Mutants of an antibody Fv against translation initiation factor 2 subunit beta from Thermoprotei

Target sequence: MSSEKEYVEMLDRLYSKLPEKGRKEGTQSLPNMIILNIGNTTIIRNFAEYCDRIRREDKICMKYLLKELAAPGNVDDKGELVIQGKFSSQVINTLMERFLKAYVECSTCKSLDTILKKEKKSWYIVCLACGAQTPVKPL

Starting Fv, numbered sequentially along each chain: VH: QVQLKESGPGLVAPSQSLSITCTVSGFSLTSYGVHWVRQPPGKGLEWLGVIQIKGNTAYNSALMSRLSINRDNSKSQVFLKLNSLQTDDTAIYYCARGGPNNPGVLDYWGQGTLVTVSA VL: DIQMTQSPASLSASVGETVTITCRASENILRWLAWYQHKQGKSPQLLVYNADKLAEGVPSRFSGSGSGTQFSLKINSLQPEDFGSYYCQHTYEFPVTFGGGTKLEIK

The predicted pose of the binder on its target:
Amino acid sequence: MSSEKEYVEMLDRLYSKLPEKGRKEGTQSLPNMIILNIGNTTIIRNFAEYCDRIRREDKICMKYLLKELAAPGNVDDKGELVIQGKFSSQVINTLMERFLKAYVECSTCKSLDTILKKEKKSWYIVCLACGAQTPVKPL
Amino acid sequence: QVQLKESGPGLVAPSQSLSITCTVSGFSLTSYGVHWVRQPPGKGLEWLGVIQIKGNTAYNSALMSRLSINRDNSKSQVFLKLNSLQTDDTAIYYCARGGPNNPGVLDYWGQGTLVTVSA
Amino acid sequence: DIQMTQSPASLSASVGETVTITCRASENILRWLAWYQHKQGKSPQLLVYNADKLAEGVPSRFSGSGSGTQFSLKINSLQPEDFGSYYCQHTYEFPVTFGGGTKLEIK
Repeated sequence: MSSEKEYVEMLDRLYSKLPEKGRKEGTQSLPNMIILNIGNTTIIRNFAEYCDRIRREDKICMKYLLKELAAPGNVDDKGELVIQGKFSSQVINTLMERFLKAYVECSTCKSLDTILKKEKKSWYIVCLACGAQTPVKPL
Repeated sequence: QVQLKESGPGLVAPSQSLSITCTVSGFSLTSYGVHWVRQPPGKGLEWLGVIQIKGNTAYNSALMSRLSINRDNSKSQVFLKLNSLQTDDTAIYYCARGGPNNPGVLDYWGQGTLVTVSA
Repeated sequence: DIQMTQSPASLSASVGETVTITCRASENILRWLAWYQHKQGKSPQLLVYNADKLAEGVPSRFSGSGSGTQFSLKINSLQPEDFGSYYCQHTYEFPVTFGGGTKLEIK
């Protein structure tokens, strides 16, 4: 078993013991990702819908996730992300939560209603709730 | 009960300034943004601008040089000011609420107030 | 700024018919589109948000669909109270903009 798999298993065990920590601020919630393992592939069935809810092109969400997983994948015609490799739902959820915090959540007001702007080599998010603009690292 | 109500001058001469007050109840201006929309006679809806929860503003690009939106949170009031009035500024003016999770969606509207710009 | 093109500009239909109004965005706005009904003498009312979510109290004969740049509002089994004007509006970024409107007349 690789050290990557040991790390993933440790995270799964740890998160199963934590109390649920949801976003407490609004009545709006993100859909849960529907994650399936089929053979040596991992499929996120509602991936495009999830990305739409956070105002991001699925290509951007995919680029982050596949880079962190070090795995190839693609979004199919049904809006599903198909990843080569078997990954637990807890790892996928953890990485997407990191994506939300780094590239979506407004650092000032914590709203998820933001858009991503790209200017040549500079990326930043614009908050639609409070107007803050925050630079982010390009993917 | 969420309510918004516009109060304006009715008739204003050209070249003067328009001031309209939106008085809100049933929500806090620090939790929801307030937008302004107008409809000229025989025409469609035109978005004018918004003041968001931190007091930040955004404006219709064609009007931004003449337009300002301010608020008084303690009085639950939002103010629209439009300078250098012309006759084509004649319209029904509405204020409307935007949500914190859906800031561009206008879920509650005021009754509207007609402003006529005429000599 | 993102432009919204709405069609048709006007429409006549009989009670009981089904009608569809379309809206095109000049840029990809994902699913961030709202529809409003505006009856003469009344304030506009939200019908649909996020392309396909009905606002509270809106009859189920109304439905929205679409994503990206193409969107539709469908009204099944028209009722006499449905006459008036309908507007789409993107909610993707500021400034937001409305479509030109569709006037629905009931025969």

All structures and changes in binding described here are computed predictions, not measurements.

(1) VH N102D/VL R31Q is much less likely to bind, by the model, than the starting Fv, which remains the template. In the template, VL R31 (CDR-L1) forms a salt bridge with target D52, and VH N102 (CDR-H3) grazes target D113. The mutant cannot be placed reliably. Losing the bridge and putting a carboxylate near another could both contribute.

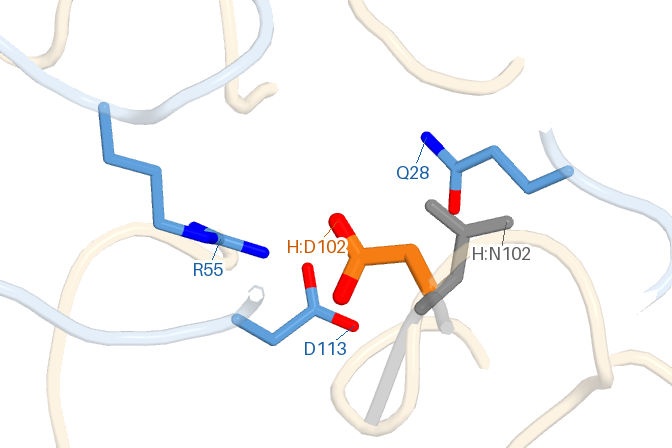
VH N102D overlaid on the template pose near target Q28, R55 and D113, with the old side chain gray, the new one orange and target residues blue. The close-ups each come from a single predicted structure, whose polar contacts are dashed; only those that persist from model to model count as bonds in the text.

(2) With VH I53T/VL L30K, the modelled interface deteriorates sharply. In the template, VH I53 (CDR-H2) rests on target A129, and VL L30 (CDR-L1) lies against target R55 and R56. The mutant's contacts are uncertain, but threonine offers less nonpolar surface, and lysine may be repelled by the arginines.

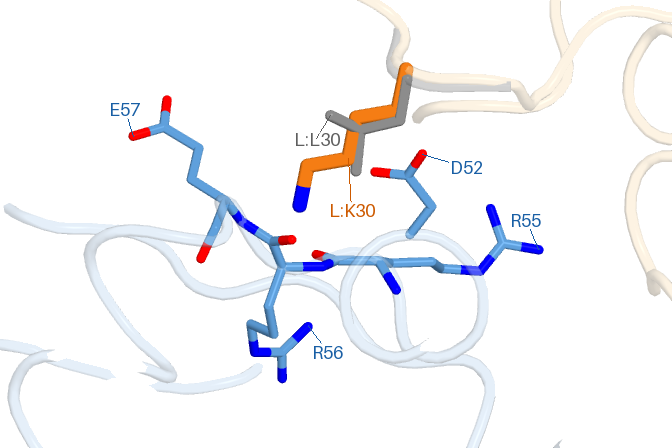
VL L30K overlaid on the template pose, with target D52, R55, R56 and E57.

(3) VL Y92M/F94L makes binding far less likely in the model. In the template's CDR-L3, Y92 covers target I115 and hydrogen-bonds through its backbone to target R55, while F94 meets target L128. No dependable placement emerges for the mutant. Flat aromatic rings may fit these aliphatic residues better than the more flexible replacements do.

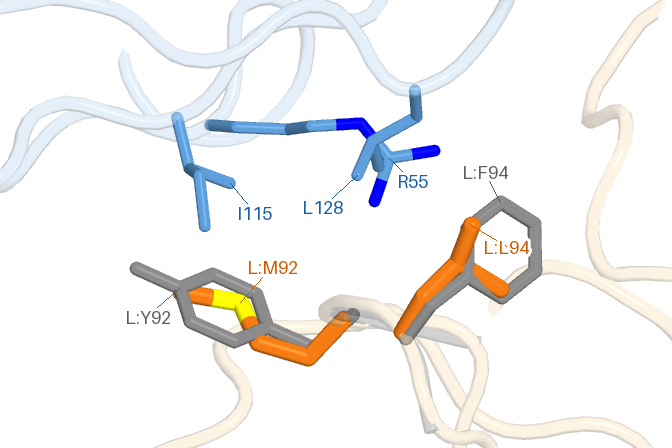
VL Y92M/F94L overlaid on the template pose, with target R55, I115 and L128.

(4) VL W32N/E93G improves the modelled interface and becomes the template. VL W32 (CDR-L1) lies against target R53 and R55 and hydrogen-bonds to the target D52 backbone, whereas asparagine only brushes R55. Glycine at VL 93 (CDR-L3) gives up a salt bridge to target K117 and most contact with target I115. The Fv shifts, losing the contacts of VL L30 and T91 with target R55. In exchange, the VH N101 backbone bonds to R55, VL E27 pairs with K117, and VL Y92 bonds to the target L116 backbone. The smaller side chains may permit a better overall fit.

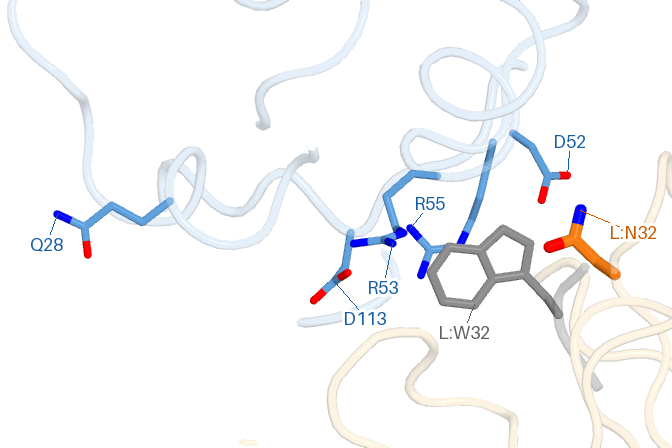
VL W32N among target Q28, D52, R53, R55 and D113.

(5) VH Q52M/D107A is much more likely to bind, by the model, and is carried forward. VH Q52 (CDR-H2) hydrogen-bonds to the backbone of target L128 and A129; methionine instead lies along target A129, C130 and G131. In the shifted pose, VH I53 gains a main-chain hydrogen bond with A129 and contact with C130. VL L30 regains target R55, while VL Y92 loses its bond to target L116. A flexible nonpolar chain plausibly suits this target loop. VH 107 (CDR-H3) has no persistent contact before or after, although removing its charge may also help.

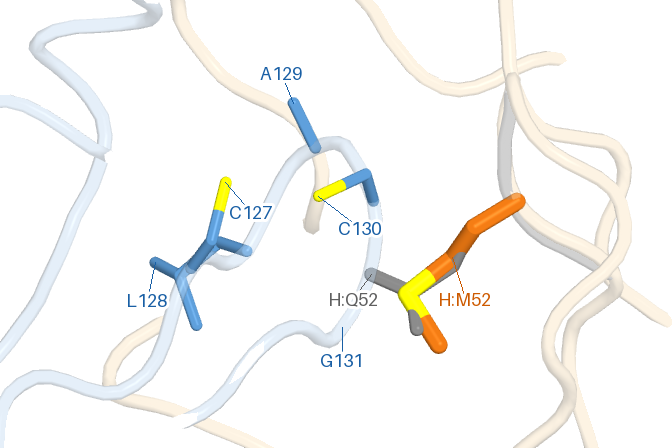
VH Q52M beside target C127 to G131, with the previous template overlaid on the new pose.

(6) The modelled interface deteriorates with VH Y108F/VL Y92D. Phenylalanine at VH 108 (CDR-H3) keeps the contact with target G22 and adds target K24, but aspartate at VL 92 scarcely reaches target I115. As in mutant 3, losing the ring over this hydrophobic residue is a plausible cost, though neither mutant isolates it.

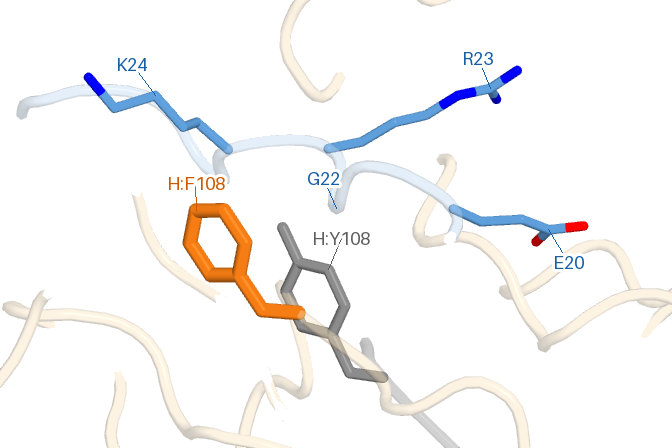
VH Y108F with target E20, G22, R23 and K24.

(7) VH N56L/VL N32S is less likely to bind than the template, by the model. The pose shifts, and VH 56 (CDR-H2) trades a hydrogen bond to the target C130 backbone for contact with target G131. VL N32, which in this template both hydrogen-bonds to target R55 and rests against it, becomes a serine that only skims it. Serine may be too short to hold the arginine.

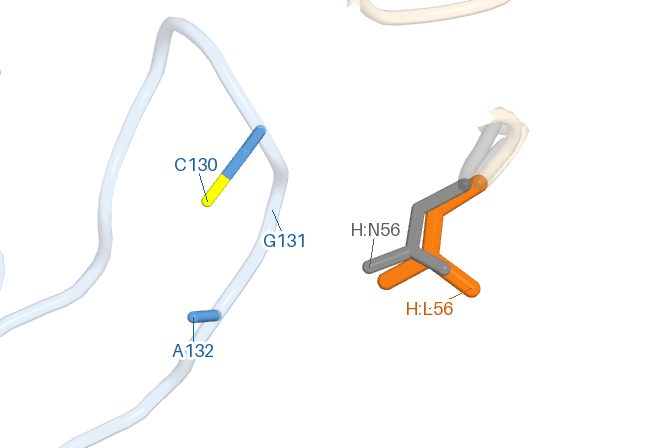
VH N56L with target C130, G131 and A132.

(8) With VH P100V/P103A, the modelled interface improves, and this mutant becomes the template. In CDR-H3, P100 only grazes target D113, whereas valine contacts target T27 and forms a main-chain hydrogen bond with target Q28. VH A103 keeps the proline's contact with target L128 and replaces simple contact with D113 by a backbone hydrogen bond. As the pose adjusts, VH N102 gains contact with Q28 and hydrogen bonds to target G26 and D113. Proline lacks an amide hydrogen and restricts the backbone, so its removal probably supplies donors and lets the loop settle.

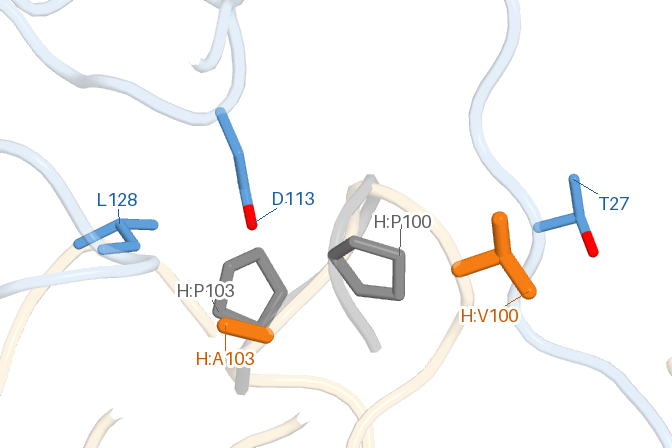
VH P100V/P103A with target T27, D113 and L128, the previous template overlaid on the new pose.

(9) VH I53F/G99R lowers the modelled likelihood of binding. Phenylalanine keeps the contacts of VH I53 with target C109, A129 and C130 but loses the main-chain bond to A129. VH G99 (CDR-H3) lightly touches target E25 and G26, and arginine there forms a salt bridge with E25. The Fv moves, however: VH V100 leaves target T27 and Q28, and VH N102 loses its bond to G26. The added bulk seems to cost more in backbone bonding than the bridge returns.

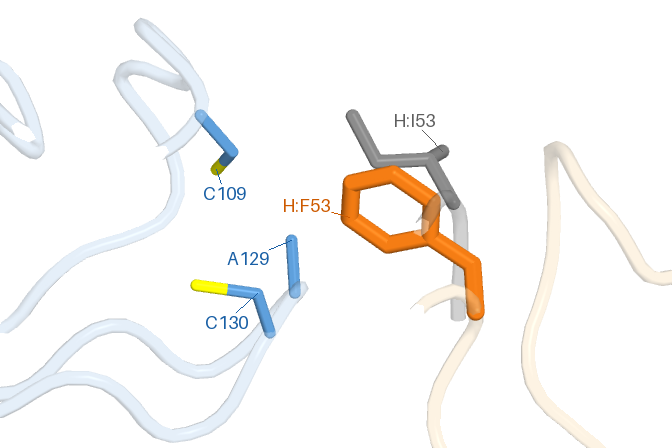
VH I53F against target C109, A129 and C130.

(10) For VL N50S/G93R, the modelled interface deteriorates. VL N50 (CDR-L2) hydrogen-bonds to target Q28, while the shorter serine makes no lasting contact. Arginine at VL 93 meets target I115 more fully than glycine does, and in the shifted pose VH N102 gains a hydrogen bond to Q28. These gains may not offset the lost VL bond, or a side chain at VL 93 may itself be unfavorable.

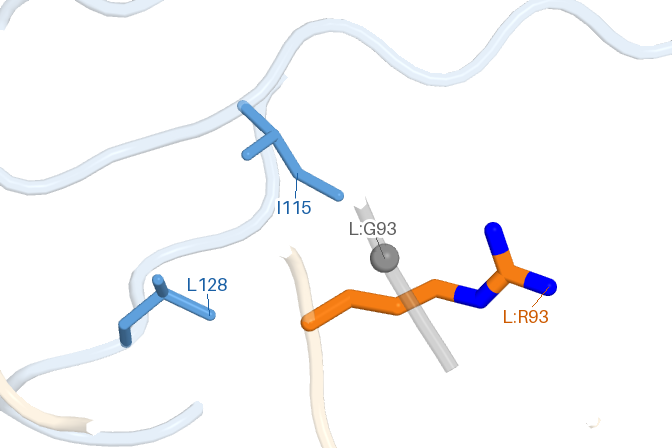
VL G93R with target I115 and L128.

(11) VH M52I/VL A55K is far less likely to bind, by the model. Where VH M52 spans target A129 to G131, isoleucine reaches only C130. The pose shifts and neighboring CDR-H2 residues loosen: VH I53 loses target C109 and its main-chain bond with A129, and VH K54 loses target T108. VL A55 (CDR-L2) touches target E25, but lysine forms no stable contact despite its complementary charge. Branching near the backbone at VH 52 may unseat the loop, although the VL mutation could share responsibility.

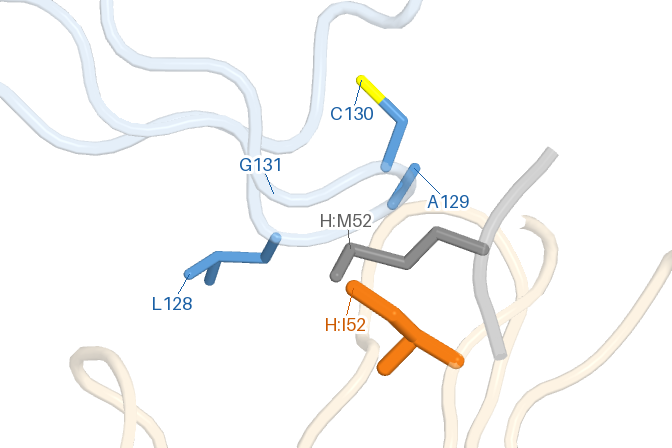
VH M52I with target L128, A129, C130 and G131.

(12) The modelled interface deteriorates with VH G99T/VL G93D. Both glycines make only glancing contact in the template. Threonine now lies against target G26 and T27, while aspartate contacts target I115 and forms a salt bridge with target K117. The backbones of VL T91 and Y92 also bond to target R55. Against this, VH V100 loses its main-chain bond with target Q28, VH N101 its contact with Q28, and VH N102 its bond to R55. The CDR-H3 network appears to matter more than the new contacts.

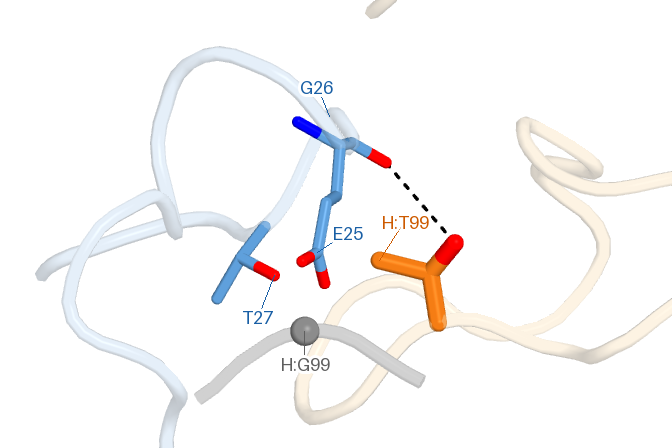
VH G99T with target E25, G26 and T27.

(13) By the model, VH N102D/VL G93E is less likely to bind. Aspartate at VH 102 keeps the backbone bond to target D113 and lies against target G26 and T27, but loses the hydrogen bonds to G26 and target R55 and the contact with target Q28. Glutamate at VL 93 gains target I115 and K117, and the VL T91 and Y92 backbones bond to R55. With the pose shifted, VH V100 leaves T27 and Q28, and VL N32 no longer rests on R55. Unlike asparagine, aspartate has no side-chain donor, which may unsettle CDR-H3.

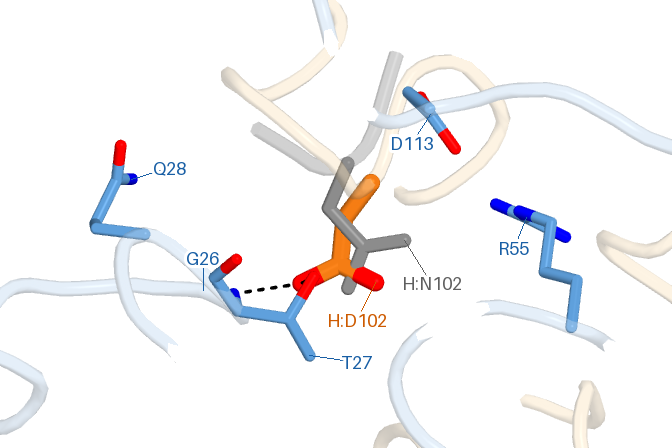
VH N102D with target G26, T27, Q28, R55 and D113.

(14) VH N56D/V100T leaves the modelled likelihood of binding essentially unchanged, and the template is retained. Threonine, similar in shape to valine, preserves the contact with target T27 and the main-chain bond with target Q28 despite a shift in pose. Aspartate at VH 56 loses the hydrogen bond to target C130 and only brushes it and target G131, suggesting that this bond is dispensable.

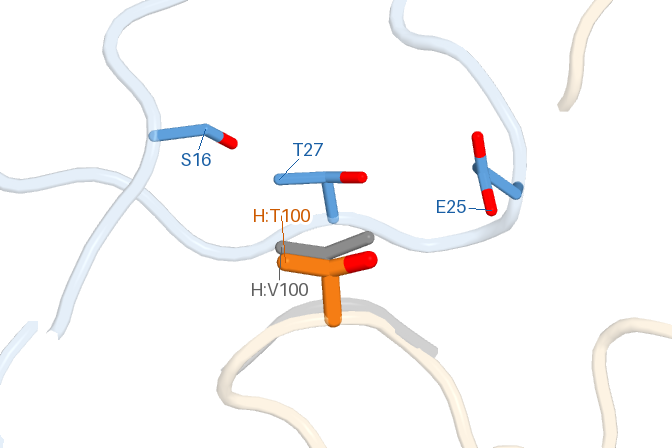
VH V100T with target S16, E25 and T27, the template overlaid on the mutant's pose.

The best design is mutant 8, which carries VH Q52M/P100V/P103A/D107A and VL W32N/E93G. By the model, it is much more likely to bind than the starting Fv, and its interface is predicted with confidence.

Final sequence: VH: QVQLKESGPGLVAPSQSLSITCTVSGFSLTSYGVHWVRQPPGKGLEWLGVIMIKGNTAYNSALMSRLSINRDNSKSQVFLKLNSLQTDDTAIYYCARGGVNNAGVLAYWGQGTLVTVSA VL: DIQMTQSPASLSASVGETVTITCRASENILRNLAWYQHKQGKSPQLLVYNADKLAEGVPSRFSGSGSGTQFSLKINSLQPEDFGSYYCQHTYGFPVTFGGGTKLEIK

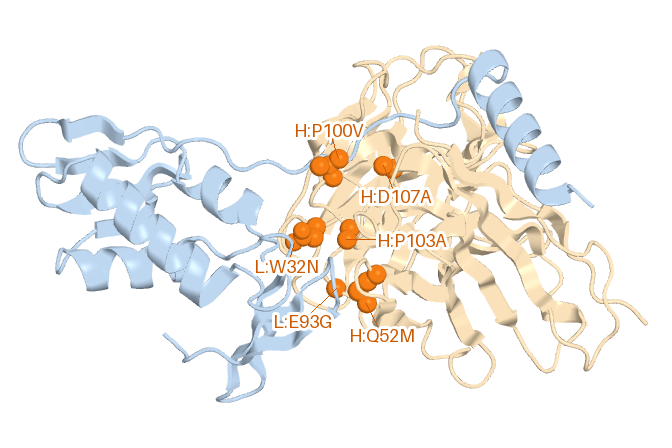
The final complex, with the target pale blue, the Fv pale orange and side chains that differ from the start as orange spheres.

The predictions favor a binder that fits closely against this target's loops and bonds to their backbone, although paired mutations make each single-position preference an inference. In CDR-H2, they favor a flexible, unbranched nonpolar residue at VH 52 and isoleucine at VH 53, against target C109 and A129 to G131. In CDR-H3, they favor glycine at VH 99, valine or threonine at VH 100, asparagine at VH 102 and alanine at VH 103, supporting hydrogen bonds to target G26, Q28, R55 and D113. On VL, they favor aromatic rings at 92 and 94 over target I115 and L128, glycine at 93, asparagines at 32 and 50 for target R55 and Q28, and retention of L30 and R31 beside target R56 and D52.

The predictions argue against proline at VH 100 and 103, added bulk at VH 99, and aspartate at VH 102 or VL 92. They also disfavor new salt bridges to target E25 or K117 when these come at the expense of CDR-H3 backbone bonds.